# Reading a minibinder interface on a NUDIX hydrolase

The surface in question is a stretch of beta sheet, bordered by loops and helices, on a NUDIX hydrolase from unclassified Halobacteriales. An 89-residue minibinder covers it with its third and fourth helices.

Target sequence: MDHDTTTTWSVQGDAVVDGNTSASPQNESLVIRQGAKALVRDDDEVLLVTERRDDGSTFCTLPGGGVEAGESRQECLQREYREELNCRVDVGPPVGTCLYHHQTLPNTATVYTVFEATPAGRPRPNPRENVVACHWQDPNAPPAETLEPFQRVLANISE

Starting binder: PPPRIDVDEIIRRLARKNGGKPLSPEFEEQMRRLGEQLDAAFERRRADVVIKVLEQILEMLREYGVPDETAAEILLAIADALRERQRAR

All structures and binding outcomes here come from computation, not measurement. Each round makes replacements in the template, the best binder so far. In every contact described, the residue being touched belongs to the target.

## Where the helices meet the sheet

Round 1 tries R46Y+E55M+E69Q+L82I. Binder Arg46 has no steady partner, Glu55 touches Leu99, Glu69 touches Pro94 and pairs with Arg73, and Leu82 rests on Leu30. Does this hurt predicted binding?

Result: Yes, predicted binding is weaker. The pose shifts and Met55 adds His101, but Ile82 only grazes Leu30. Neutral Gln69 loses the salt bridge to Arg73, a plausible cost.

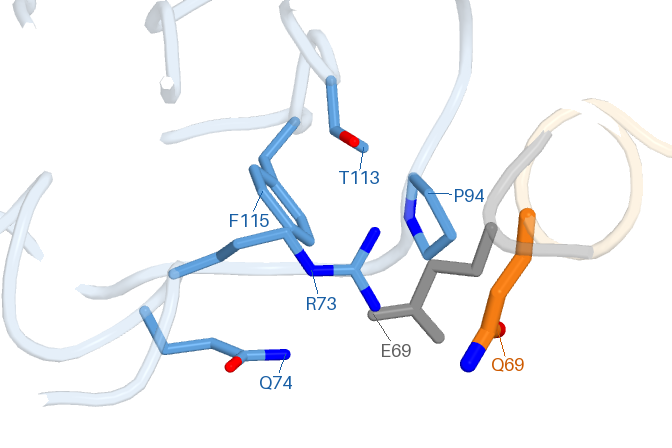
E69Q near target Arg73 and Pro94, with the old side chain gray, the new one orange and target residues blue. Each close-up shows one of several predicted models, with close polar atoms joined by dashes; a bond that most other predictions lack is treated as absent in the text.

Round 2 tries R45S+I51R+D68T+R87Y. Binder Ile51 nestles among Leu30, His101, Asn107 and Ala109, while Asp68 hydrogen-bonds to Gly96 and Thr97. Arg45 brushes Asn27, and Arg87 is free. Better, worse or tie?

Result: Far worse, the prediction says. Thr68 keeps the hydrogen bonds and Ser45 gains one to Glu28, but Arg51 retains only His101. A long, charged side chain probably suits that largely nonpolar patch poorly.

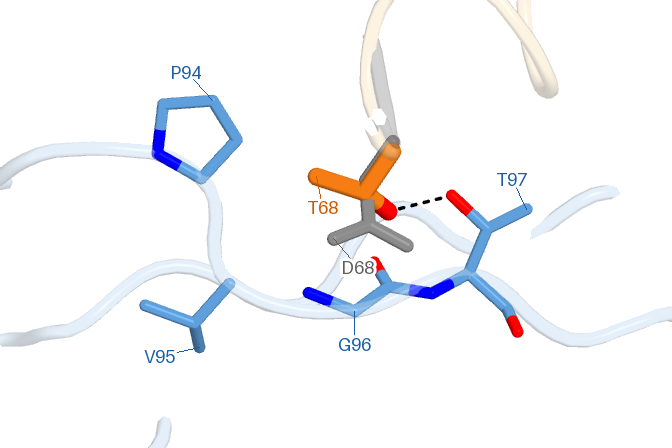
D68T beside target Pro94, Val95, Gly96 and Thr97.

Round 3 tries R62Q+D68A. Binder Arg62 skims Gly96, Thr97 and Asn156, and Asp68 bonds to Gly96 and Thr97. Is modelled binding impaired?

Result: No, modelled binding improves, and this becomes the template. Gln62 hydrogen-bonds to the backbone of Thr97. Ala68 lies against Val95 and Gly96 and keeps its own backbone bond to Thr97, so aspartate's side chain seems dispensable. Either replacement could drive the gain.

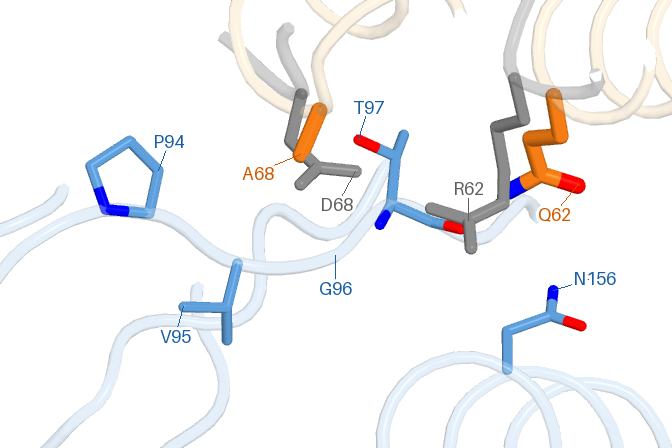
R62Q+D68A near target Val95, Gly96 and Thr97.

## Along helix 3

Round 4 tries L54K+L58I+E69K+R89E. Binder Leu54 covers Ile32, Leu58 covers Thr97 and Cys98, Glu69 pairs with Arg73, and Arg89 is free. Is binding expected to rise or fall?

Result: It is predicted to fall, and steeply. No reliable arrangement of the complex emerges. Lys54 would put charge against hydrophobic Ile32, and Lys69 could repel Arg73.

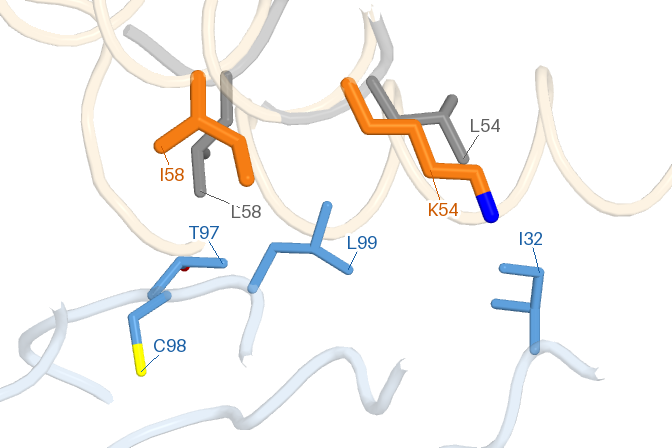
L54K+L58I laid onto the template's pose, by target Ile32, Thr97, Cys98 and Leu99.

Round 5 tries V50L+L54P+E59P+L76R. Binder Val50 touches Leu30, Leu54 touches Ile32, and Leu76 meets Gln34 and Val111. Glu59 has no regular partner. How does the variant stack up?

Result: Far behind the template in predicted binding, with no trustworthy pose. The prolines probably disrupt helix 3, and Arg76 would bring charge against Val111.

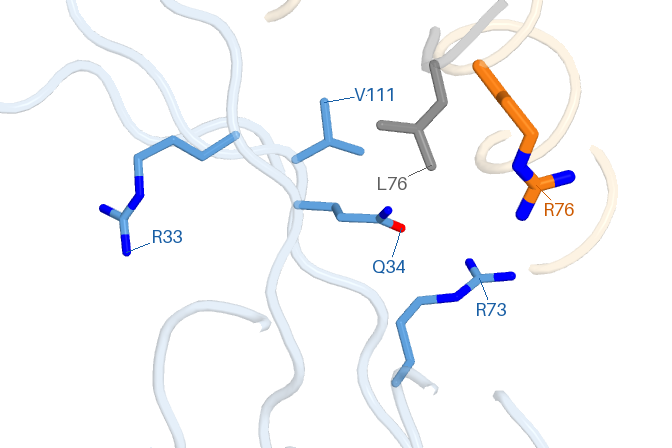
L76R laid onto the template's pose, near target Gln34, Arg73 and Val111.

Round 6 tries R46I+L54G+E69D+L82M. Binder Arg46 brushes Asn27, Leu54 and Leu82 rest on Ile32 and Leu30 respectively, and Glu69 pairs with Arg73. Does computed binding suffer?

Result: Yes, badly, according to the model. Gly54 leaves Ile32, Met82 leaves Leu30, and Asp69 makes no salt bridge. Glycine offers no side chain for packing, and aspartate may be too short here.

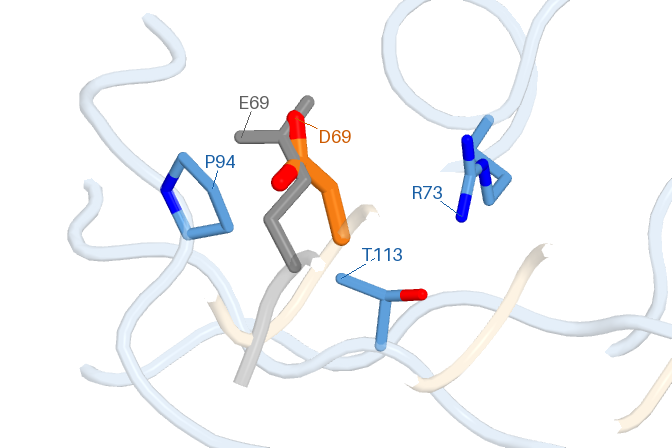
E69D near target Arg73, Pro94 and Thr113.

Round 7 tries I51S+Q62L. Binder Ile51 fills the patch between Leu30 and Ala109, and Gln62 bonds to Thr97. Is this better, worse or a tie?

Result: Much worse in computed binding. Ser51 hydrogen-bonds to His101 but gives up the packing, and Leu62's side chain cannot bond to Thr97. Both losses may matter.

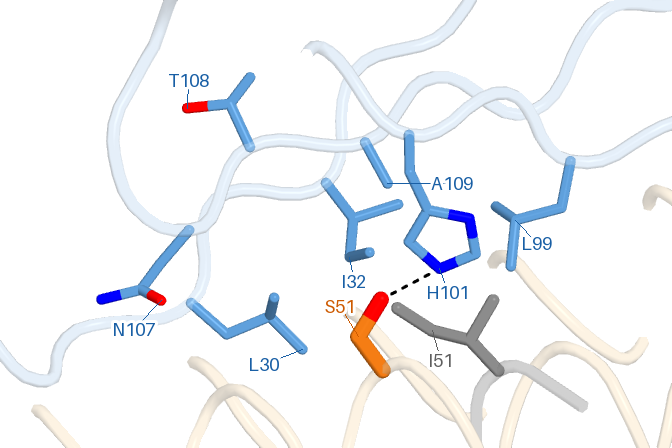
I51S among target Leu30, His101, Asn107 and Ala109.

## The margins of the sheet

Round 8 tries E55Q+A68P. Binder Glu55 leans on Leu99, while Ala68 touches Val95 and Gly96 and bonds to Thr97. Does this impair modelled binding?

Result: No, predicted binding is left intact, though the template stays. Gln55 only skims Leu99 and Arg152. Pro68 preserves alanine's contacts, perhaps because proline fits well near the start of a helix.

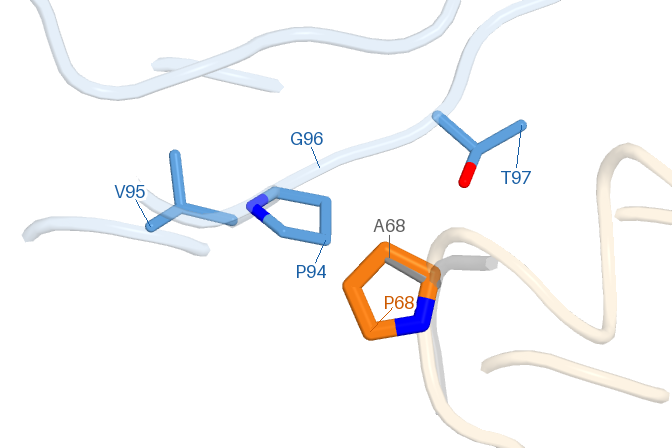
A68P by target Val95, Gly96 and Thr97, with the old binder laid onto the new pose.

Round 9 tries D48V+E55Q+M60L+E73D. Binder Asp48 grazes Asn27 and Asn107, Glu55 touches Leu99, and Met60 and Glu73 have no lasting contacts. Would this raise or lower predicted binding?

Result: Raise it, the model predicts, and all four replacements enter the template. As the pose shifts, Val48 settles against His101, binder Asp73 pairs with target Arg73, and Glu69 reaches Phe115. Added packing and charge pairing could both help, though neither is isolated.

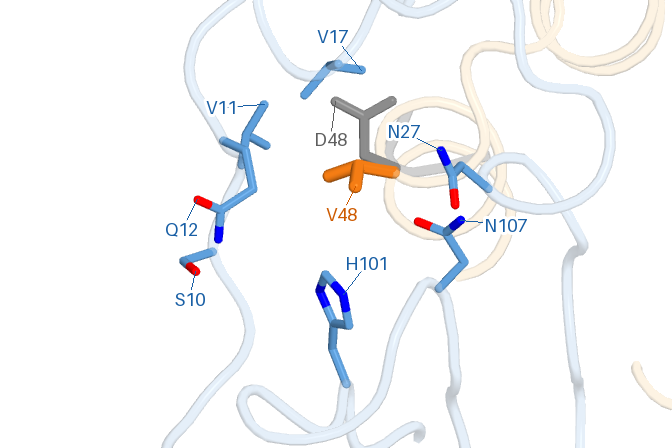
D48V near target Asn27, His101 and Asn107.

## Helix 4 and the outskirts

Round 10 tries L58Q+A72F+L75R+L76F. Binder Leu58 covers Thr97 and Cys98, Leu75 and Leu76 share Val111, and Ala72 lightly touches Arg73, Thr97, Val111 and Thr113. How does this compare with the template?

Result: Far behind in the prediction, without a dependable pose. The aromatic rings may crowd the sheet, while Gln58 and Arg75 make hydrophobic contact points polar.

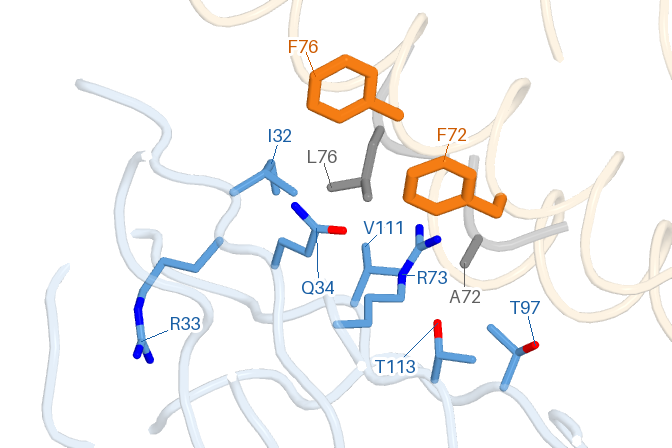
A72F+L76F laid onto the template's pose, near target Gln34, Val111 and Thr113.

Round 11 tries V7A+K52Q. Binder Val7 is off the interface, and Lys52 brushes Trp9. Is this expected to hurt binding?

Result: No, modelled binding is essentially unchanged, and the template stands. Neither new residue holds a contact, suggesting Trp9 contributes little here.

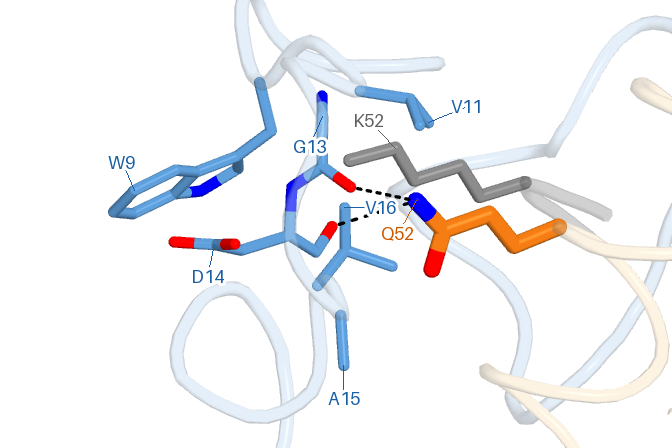
K52Q near target Trp9 and Val11.

Round 12 tries V53I+L61Q, at binder positions without steady target contacts. Better, worse or tie?

Result: A predicted tie, so neither is kept. Both still stay clear of the target, which likely explains their neutrality.

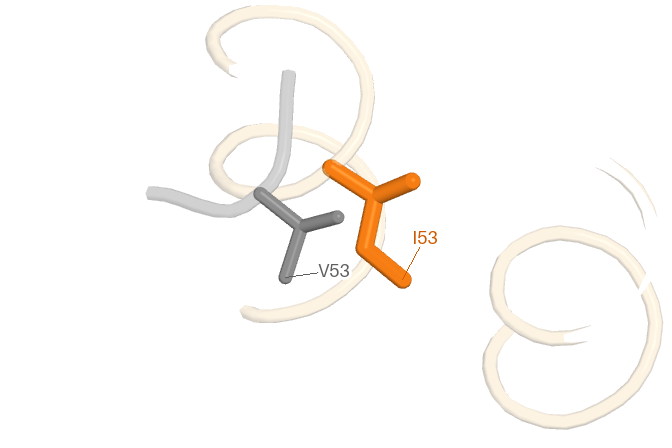
V53I, with no target residue close enough to draw.

Round 13 tries L58I+L76Q. Binder Leu58 lies on Thr97 and Cys98, and Leu76 on Gln34 and Val111. Is predicted binding impaired?

Result: Yes, it is computed to weaken. Ile58 keeps its partners and adds Leu99. Gln76 hydrogen-bonds to Gln34 but loses Val111, and Glu69 leaves Phe115. The new bond probably fails to repay the lost packing.

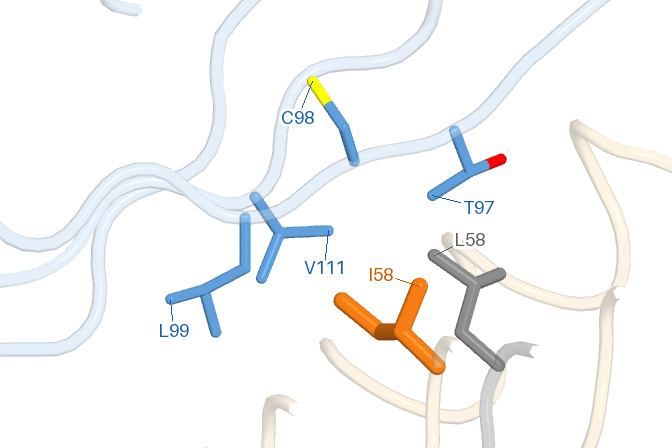
L58I against target Thr97, Cys98 and Leu99.

Round 14 tries A68K+D73E. Binder Ala68 touches Pro94 and Gly96 and bonds to Thr97, while Asp73 pairs with target Arg73. Is binding expected to go up or down?

Result: Down, in the prediction. The binder adopts a different pose, with Lys68 bonding to Asn156 and Glu73 making no salt bridge. Earlier templates carry Glu73 in the usual site, so long Lys68 is the likelier cause of the move.

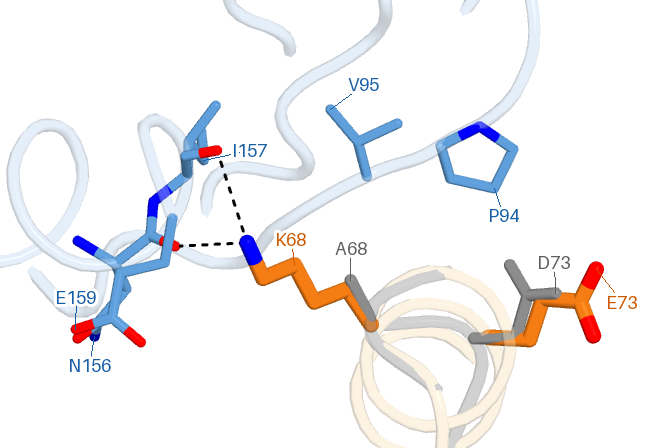
A68K+D73E near target Pro94 and Asn156, with the old binder laid onto the new pose.

Round 15 tries R44E+R45N. Binder Arg44 is free, and Arg45 rests on Glu28. Where does this variant stand?

Result: Roughly level in predicted binding, and the template remains. Asn45 lets go of Glu28, so that contact appears expendable.

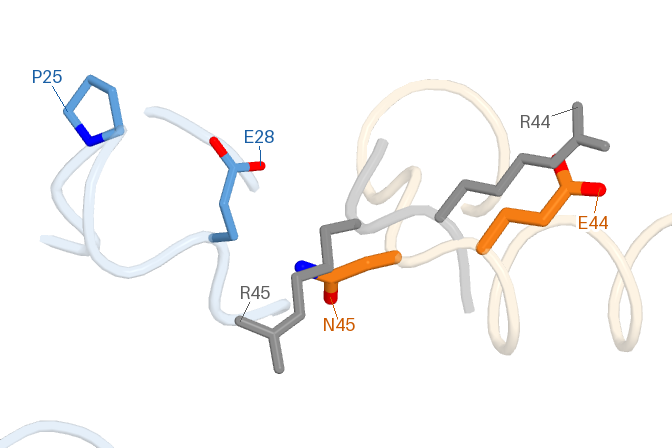
R44E+R45N near target Pro25 and Glu28.

Round 16 tries Q55N+A72L+L76Y+L82N. Binder Gln55 skims Leu99 and Arg152, Ala72 sits lightly over the sheet, Leu76 meets Gln34 and Val111, and Leu82 now just grazes Leu30. Does modelled binding suffer?

Result: Yes, the predicted drop is large, and no convincing pose is found. Extra bulk at 72 and 76 may hold helix 4 off the sheet.

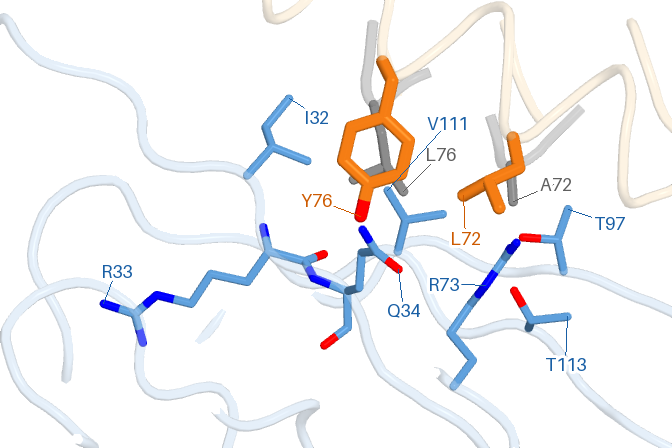
A72L+L76Y near target Gln34, Thr97, Val111 and Thr113.

Round 17 tries Q55P+A72L. Binder Gln55 makes only glancing contact with Leu99 and Arg152, as Ala72 does with Thr97, Thr113 and their neighbors. Better, worse or tie?

Result: Far worse, by prediction. Leu72 presses on Thr97 and Thr113 and Pro55 meets Trp9, but Val48, Leu54 and Gln62 lose their usual partners. A proline kink, crowding at 72, or both could displace helix 3.

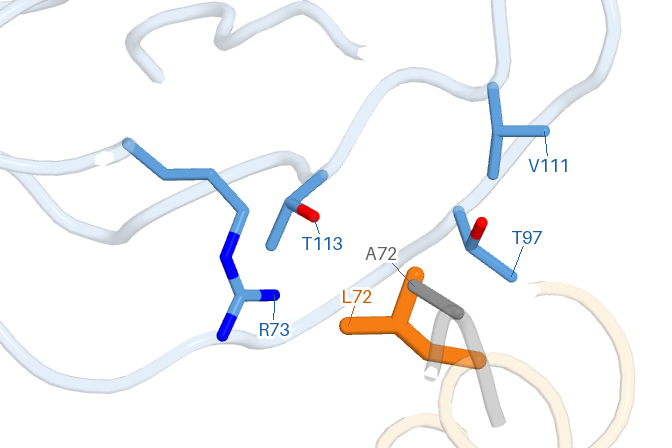
A72L by target Arg73, Thr97, Val111 and Thr113.

## What this surface wants

The best design comes from round 9 and carries D48V+E55Q+M60L+R62Q+D68A+E73D. It is predicted to bind better than the start, with a confidently modelled interface.

Final binder: PPPRIDVDEIIRRLARKNGGKPLSPEFEEQMRRLGEQLDAAFERRRAVVVIKVLQQILELLQEYGVPAETAADILLAIADALRERQRAR

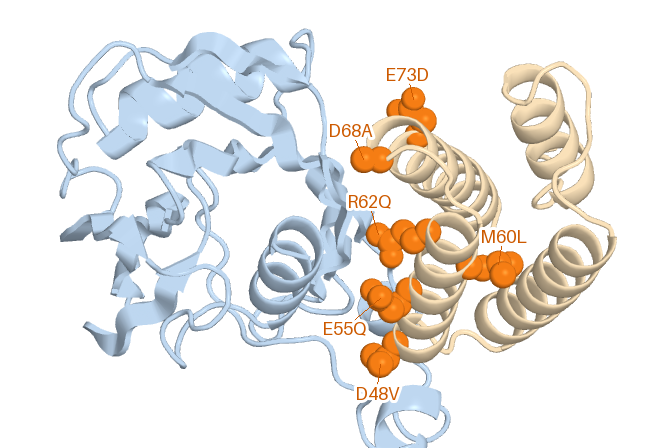
The final complex, with the target pale blue, the binder pale orange and side chains that differ from the start as orange spheres.

Since replacements come in groups, position-level lessons are inferences. The predictions favor an aliphatic binder face: Ile51 between target Leu30 and Ala109, Leu54 on Ile32, Leu58 over Thr97 and Cys98, and Leu75 and Leu76 on Val111, with Val48 reaching His101.

Around that face, they favor binder Gln62 bonding to target Thr97, compact alanine or proline at 68, small Ala72, and acidic Glu69 and Asp73 facing target Arg73. They disfavor polar or charged residues on the hydrophobic face, extra bulk at 72 and 76, long side chains such as lysine at 68, and proline or glycine within helix 3.